Side-chain changes in a nanobody against a bacterial DUF5615 protein

The target was a bacterial DUF5615 domain-containing protein, and the sequence used may represent just one domain of it.

Target sequence: MRFLADMGISPYTVRFLREQGYDAVHLRELKGQLLTDASILELARTERRILLTHDLDFGELMAASGARLPTVIVFRLRNMRPENVNRYLMGIIDRFGDQLRAGAMVSVTEAQVRIRSLPLSS

Starting nanobody (VHH): QVQLVESGGGLVQPGGSLRLSCAASGFTVSNHLMTWVRQAPGKGPEWIAVIFKDGQTLRTDSTKGRFTISRDNAKNTLYLQMTSLKPEDTALYYCAKSAIFSDDFEYRGPGTQVTVSS

Predicted structure:
């Protein structure tokens, strides 16, 4: 399983994923700080990476495009410190690995994890 | 049929400049993420620069900003402008209709050789 984290996700989460044996890249490593959300999605899809983000706008972009990939995980935790994000992320990987590989839109709050298969309905 | 053909390589002295071209047919380059990649003898492929559909670009840190990707949509052609060339830039350079971190290139050209030697 491979990951791309945008600027809304700490580099420590990428380091944590690498320590767990995953292929993970942070957008800052590419100097991609100014990429549009559409270009970030294009990169994640082409690289077959799960996009990790804090930005809700990716849901609208995925719905409008009708794309079947990439899987996007949107973290909307009250506590966005990396150790908390990492805990939720590992739970999602452990429980939903097959859905993540097949293409999903995942929203994460402390109250719930919501998972929807791609493509999103309009 | 999708085809990519690179040109503009050759022998150049250190400090020199080259512009590589990648002529595309069978698809429109501006509709895809397009990448320049190099492969030096005995090494794996290394991405150099990428251009996105909207025209944004990224480039690898290893070239220290010396290489710039661009495209001419009217000619359906991708370019790599190389400056301040060094012997370590010696490699086969090719364009790809593919991702920057993956060996899984959807389509690539045969490449053009760049040799930097005094």
């Amino acid at each position: 399983m491979r990951f791309l984290a945008d600027m809304g996700i700490s580099p420590y989460t990428v380091r944590f994923l690498r320590e767990q044996g995953y292929d993970a890249v942070h957008l800052r490593e590419l100097k991609g700080q100014l990429l549009t959300d559409a270009s970030i999605l294009e990169l994640a899809r082409t690289e077959r990476r799960i996009l990790l983000t804090h930005d809700l706008d990716f849901g609208e972009l995925m719905a409008a495009s009708g794309a079947r990939l990439p899987t996007v995980i949107v973290f909307r935790l009250r506590n966005m410190r990396p150790e908390n994000v990492n805990r939720y992320l590992m739970g999602i990987i452990d429980r939903f690995g097959d859905q993540l590989r097949a293409g999903a839109m995942v929203s994460v709050t402390e109250a719930q994890v919501r998972i929807r298969s791609l493509p999103l309905s309009s | 049929q999708v085809q990519l053909v690179e040109s503009g390589g050759g022998l150049v002295q250190p400090g020199g400049s080259l512009r590589l071209s990648c002529a595309a047919s069978g698809f429109t380059v501006s509709n895809h993420l397009m990448t320049w990649v190099r492969q030096a003898p005995g090494k794996g492929p290394e991405w150099i620069a990428v251009i996105f559909k909207d025209g944004q670009t990224l480039r690898t840190d290893s070239t220290k900003g010396r290489f710039t990707i661009s495209r001419d949509n009217a000619k359906n052609t991708l370019y790599l402008q190389m400056t301040s060339l060094k012997p370590e830039d010696t490699a086969l350079y090719y364009c790809a209709k593919s991702a920057i971190f993956s060996d899984d290139f959807e389509y690539r050209g045969p490449g053009t050789q760049v040799t930097v030697s005094s």

Residues are numbered sequentially along each chain, not by an antibody scheme. Every structure and every effect on binding described here came from computation, and none was measured.

The site comprised a target helix bearing Ser39, Glu42, Leu43, Thr46 and Glu47, together with the preceding stretch that included Val25, Leu30, Lys31, Leu34, Leu35 and Thr36. It was a leucine-rich surface interspersed with hydroxyls and charges. In the starting model, the nanobody's CDR1 met the helix, CDR2 spanned the helix and the loop before it, and CDR3 reached from Glu47 across to Leu30 and Val25. Each design was compared with the baseline, meaning the best design up to that point.

1. Leu33→His changed a CDR1 residue that rested against the target's Glu42 and Leu43 and made a backbone hydrogen bond to Glu42. The change was predicted to diminish binding, and leucine stayed. No reliable pose emerged, so it is only an inference that a polar ring suited the surface beside Leu43 less well than an aliphatic chain.

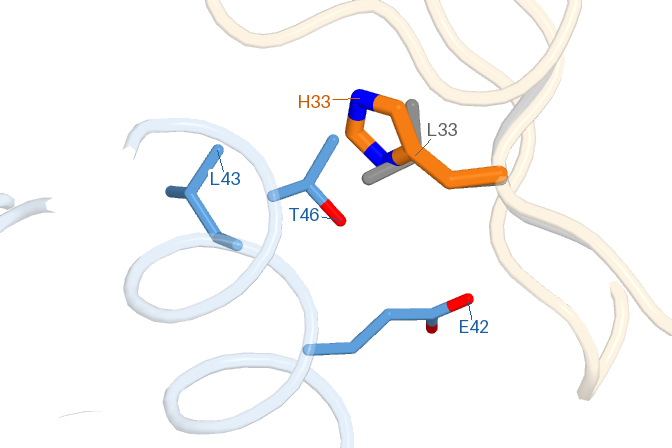
Leu33→His laid onto the earlier pose, with the old side chain in gray, the new one in orange, and target residues Glu42, Leu43 and Thr46 in blue. Each close-up shows one of several predicted models, with close polar atoms joined by dashes; the text goes by what most predictions agree on, which may be fewer bonds.

2. In CDR3, Ile100→Pro replaced a residue that touched the target's Leu30 and Leu43 and formed a backbone hydrogen bond to Glu47. This was predicted to be advantageous, and the design became the baseline. Proline kept only the Leu30 contact. Elsewhere, the binder's Leu58 reached target Gly32 and its Phe101 reached target Glu29, while its Phe52 lost touch with Leu43. Proline has no backbone NH to donate, but its ring may have compensated by holding the loop in a suitable shape.

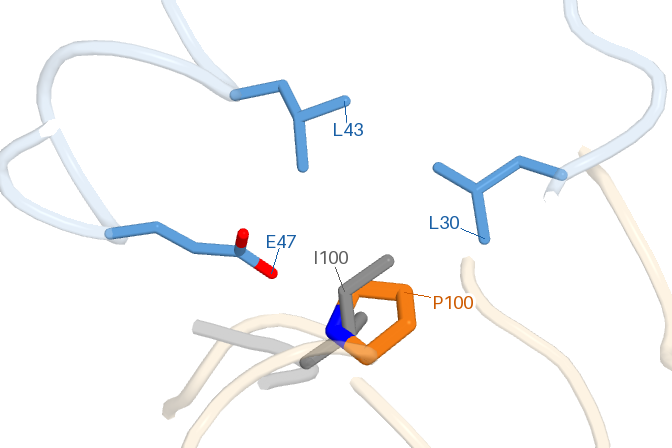
Ile100→Pro with target residues Leu30, Leu43 and Glu47.

3. Leu33→Phe put an aromatic ring in place of the CDR1 leucine lying on target Glu42 and Leu43. It was predicted to destabilize the complex severely and was dropped. The nanobody could not be placed with confidence. Since phenylalanine is also hydrophobic, its bulk or flat shape was the likelier problem.

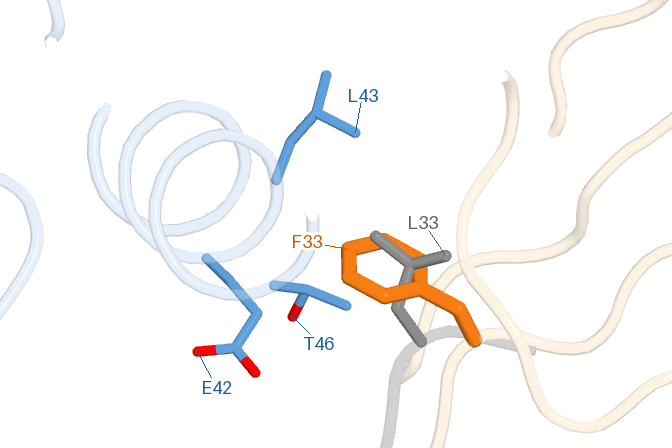
Leu33→Phe beside the target's Glu42, Leu43 and Thr46.

4. Phe52→Met exchanged the CDR2 ring that sat against target Leu35 and Ser39 for a flexible, nonpolar chain. Binding was predicted to diminish sharply, so the baseline stood. There was no dependable pose to inspect, but methionine plausibly could not reproduce the broad, rigid face of the ring.

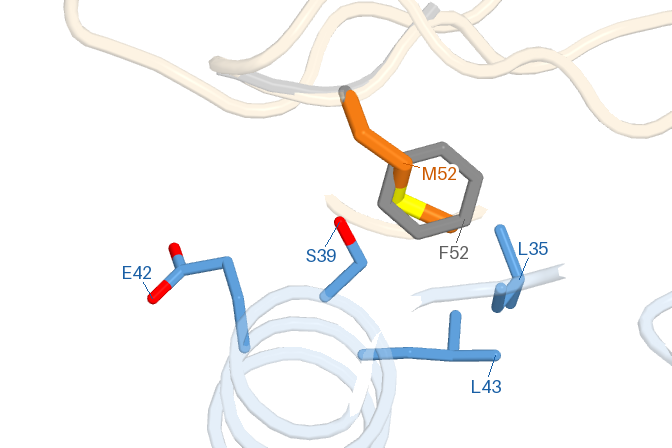
Phe52→Met with target residues Leu35, Ser39, Glu42 and Leu43.

5. Phe52→Ala cut the same side chain, with its contacts to target Leu35 and Ser39, down to a methyl group. The change was predicted to be highly damaging and was not kept. The binding geometry was again uncertain. Removing the ring probably left a gap where the target's loop joins its helix.

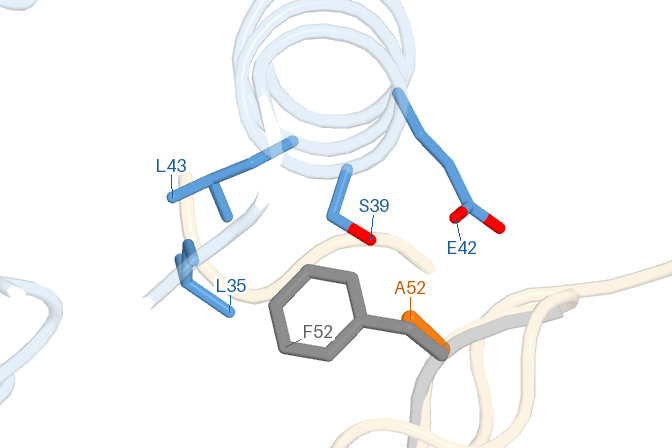
Phe52→Ala superimposed on the earlier pose, near target Leu35, Ser39, Glu42 and Leu43.

6. Phe101→Leu altered a CDR3 residue that contacted the target's Val25, Glu29, Leu30 and Glu47, with a backbone hydrogen bond to Glu47. It was predicted to boost binding and was carried forward alongside Pro100. Leucine retained the packing on Val25 and Leu30 and the bond to Glu47, and added a backbone hydrogen bond to target Arg2. The binder's Asp103 also formed a salt bridge with Arg2, although Pro100 came away from Leu30. A smaller hydrophobic side chain may have let the loop settle more comfortably.

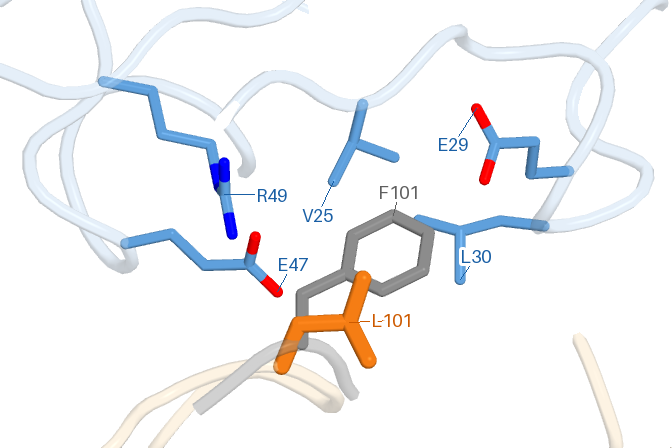
Phe101→Leu among target residues Val25, Glu29, Leu30, Glu47 and Arg49.

7. Ser98→Gly removed the side chain of a CDR3 residue that only grazed target Thr46. This was predicted to stabilize the complex greatly, and Gly98 joined the baseline. Glycine was just as marginal a contact, and the differences lay elsewhere. The binder's Ser102 gained backbone and side-chain hydrogen bonds to target Glu47, and Phe52 met target Glu42. The salt bridge to Arg2 disappeared, as did a contact between framework Trp47 and target Leu30. Glycine probably acted indirectly, giving CDR3 the room or backbone freedom to reposition.

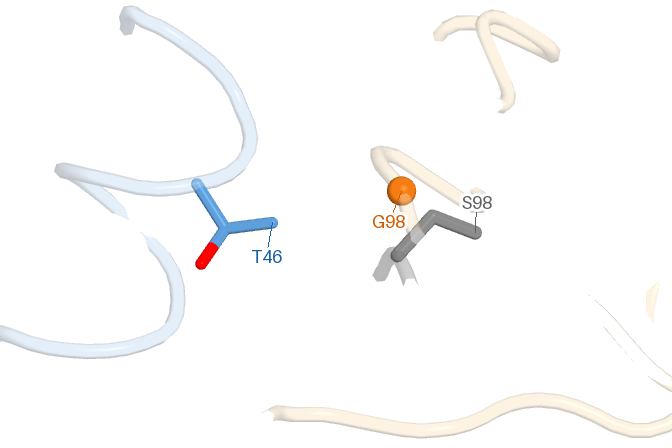
Ser98→Gly next to target Thr46.

8. Leu33→Asn placed an amide of similar size where the CDR1 leucine lay against target Glu42 and Leu43. Predicted binding diminished steeply, and leucine was retained. The model gave no trustworthy pose, but the result suggested that roughly matching leucine's outline was insufficient without its nonpolar character.

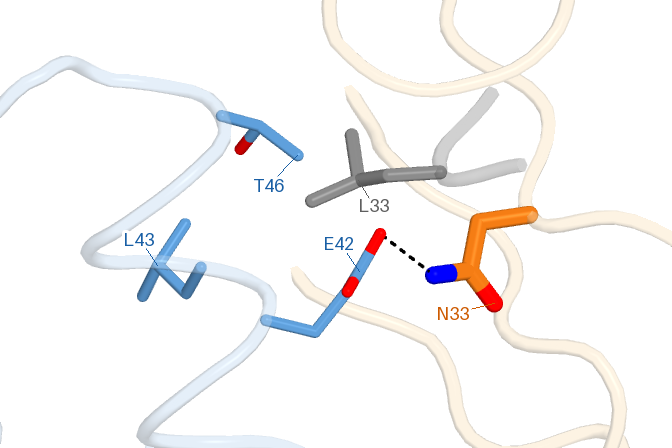
Leu33→Asn with target residues Glu42, Leu43 and Thr46.

9. Ala99→Ser added a hydroxyl to a CDR3 residue nestled against target Glu47. The addition was predicted to be very damaging, leaving the baseline unchanged. Serine kept the contact and even hydrogen-bonded to Glu47. However, the binder's Leu101 lost its backbone bond to that glutamate, Phe52 parted from target Glu42 and Leu43, and Lys53 came near the like charge of target Arg45. The new bond seems to have been made at the expense of the wider fit.

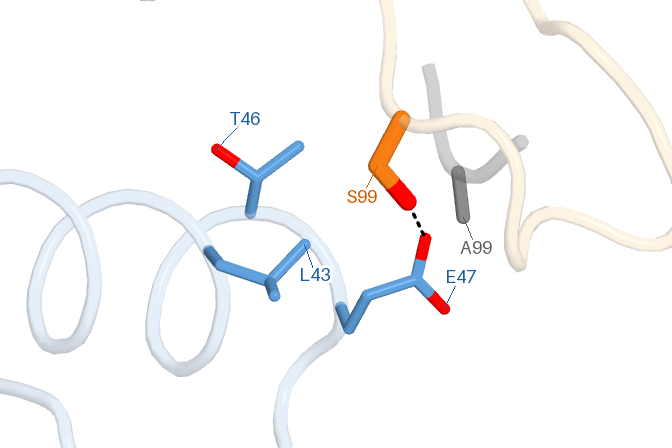
Ala99→Ser with the old binder laid onto the new pose, showing target Leu43, Thr46 and Glu47.

10. Phe52→Tyr added a hydroxyl to the CDR2 ring, which by then touched target Leu35, Ser39, Glu42 and Leu43. It was predicted to destabilize the complex strongly and was set aside. Tyrosine touched the same residues, but the pose shifted and the binder's Ser102 lost its hydrogen bonds to target Glu47. Making room for the hydroxyl may have pulled CDR3 out of register.

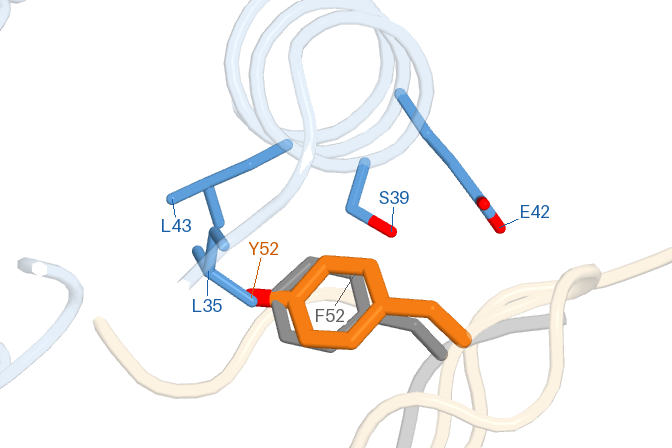
Phe52→Tyr against the target's Leu35, Ser39, Glu42 and Leu43.

11. Gly98→Ala introduced a methyl group at the CDR3 position that brushed target Thr46. Binding was predicted to diminish, so glycine remained. Alanine likewise made little contact. The binder's Trp47, Leu58 and Leu101 picked up interactions with target Leu30, Gly32 and Arg2, respectively, but Phe52 lost Glu42 and Leu43, and Asp54 lost its hydrogen bond to target Thr36. With both serine and alanine behind glycine, even a small side chain appeared to constrain this loop unfavorably.

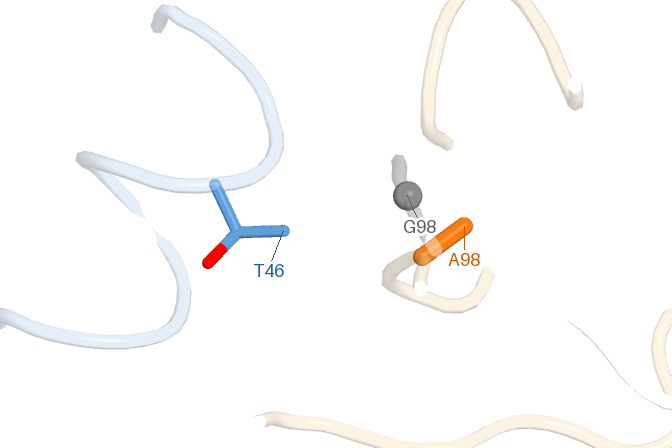
Gly98→Ala beside target Thr46.

12. In CDR2, Lys53→Phe replaced a residue that leaned on target Glu42 and made a backbone hydrogen bond to it. The change was predicted to be severely damaging and was discarded. Both interactions survived, and the binder's Leu33 gained a contact with target Thr46, so the contacts did not explain the result. Losing a positive charge near an acidic helix face was one possible cause.

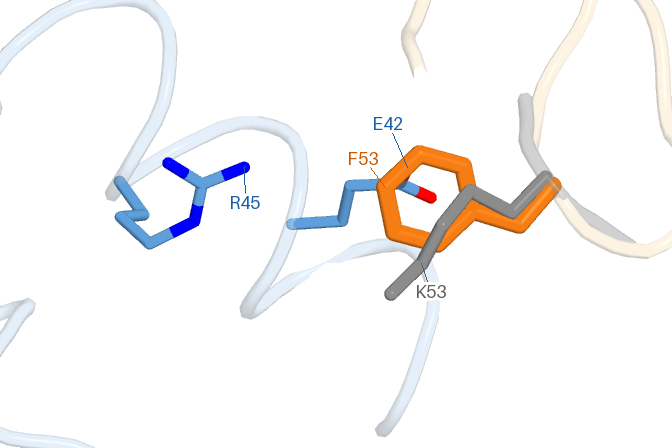
Lys53→Phe with target residues Glu42 and Arg45.

13. Asp54→Leu swapped the CDR2 carboxylate that hydrogen-bonded to target Thr36 and Ser39 for a branched hydrocarbon. This was predicted to diminish binding greatly, and aspartate stayed. Leucine made neither bond and only skimmed target Ala38. The target's hydroxyl-bearing residues had presumably lost an acceptor and received almost no packing in return.

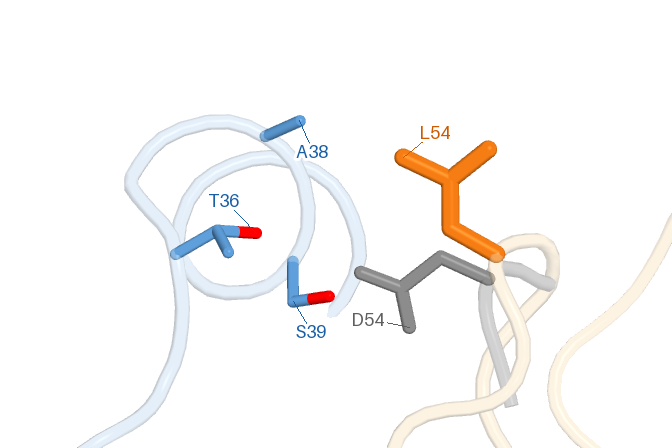
Asp54→Leu near the target's Thr36, Ala38 and Ser39.

14. Gln56→Asn shortened a CDR2 residue that lay on target Leu35 and hydrogen-bonded to the backbone of Leu34 and Thr36, as well as to the Thr36 and Ser39 side chains. It was predicted to be tolerated, with essentially no difference, and the baseline kept glutamine. Asparagine preserved only the Leu35 contact. The hydrogen bonds may have offered little net benefit over bonds to water.

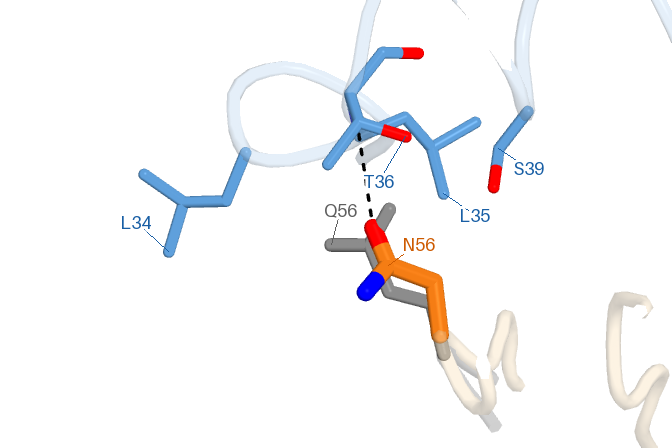
Gln56→Asn with target residues Leu34, Leu35, Thr36 and Ser39.

15. Phe52→Arg put a long, charged side chain where the CDR2 ring met target Leu35, Ser39, Glu42 and Leu43. A large destabilization was predicted, and the change was not adopted. No convincing pose was found. Any attraction to Glu42 was probably outweighed by the cost of placing a charge among leucines.

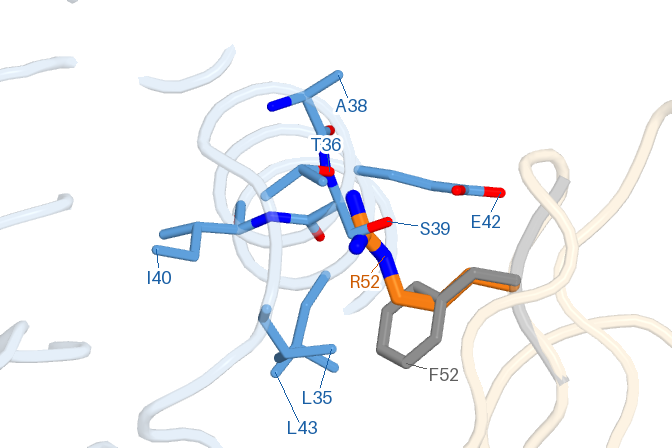
Phe52→Arg overlaid on the earlier pose, with target residues including Leu35, Ser39, Glu42 and Leu43.

16. Leu33→Ile moved the branch point of the CDR1 residue that touched target Glu42 and Leu43 and formed a backbone hydrogen bond to Glu42. It was predicted to be highly damaging, and the baseline held. Isoleucine kept the packing and reached target Thr46, but the backbone bond was lost. The binder's Leu58 and Pro100 gained contacts, whereas Gln56 lost a hydrogen bond to target Thr36, and Leu101 and Ser102 each lost an interaction with target Glu47. Branching next to the backbone may have disturbed how the nanobody sat on the helix.

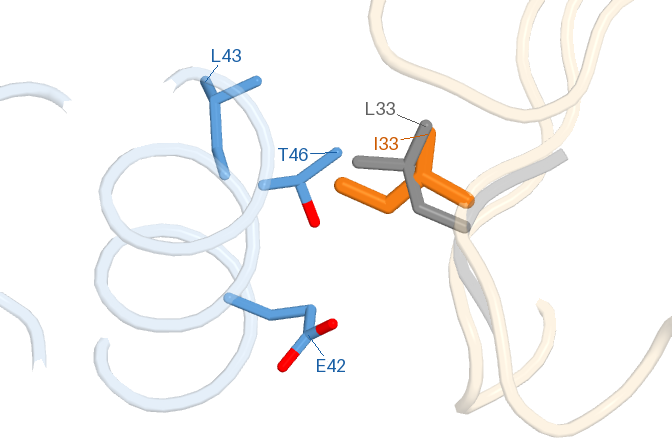
Leu33→Ile against target Glu42, Leu43 and Thr46.

The best design overall was design 7, which combined Ile100→Pro, Phe101→Leu and Ser98→Gly, all in CDR3. It was predicted to bind far better than the starting nanobody, and its interface was modelled with confidence.

Final sequence: QVQLVESGGGLVQPGGSLRLSCAASGFTVSNHLMTWVRQAPGKGPEWIAVIFKDGQTLRTDSTKGRFTISRDNAKNTLYLQMTSLKPEDTALYYCAKGAPLSDDFEYRGPGTQVTVSS

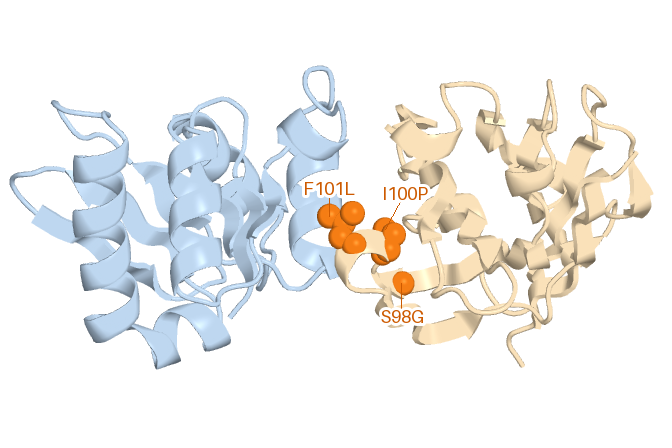
The whole final complex, with the target in pale blue, the binder in pale orange, and the side chains that differ from the start as orange spheres.

Against this target, the predictions favored closely fitted hydrophobic residues on the helix: binder Leu33 against Glu42 and Leu43, and binder Phe52 spanning those residues, Leu35 and Ser39. Every replacement tried at either position fared worse, even isoleucine for leucine and tyrosine for phenylalanine. They also favored the binder's Lys53 beside target Glu42 and its Asp54 as an acceptor for Thr36 and Ser39, with hydrophobic substitutes best avoided. Binder position 56 accepted either amide. The binder's Leu58 lay on target Leu30 and Leu35, and its Asp61 paired with Lys31, though neither was varied.

In CDR3, the predictions favored glycine at 98, alanine at 99, proline at 100 and leucine at 101. In the final model, this loop laid Leu101 on target Leu30, Leu43 and Glu47, and let Ser102 hydrogen-bond to Glu47 and Arg49. The things to avoid were a side chain at 98, a hydroxyl at 99, and, more generally, an extra local contact gained at the expense of the fit along the helix.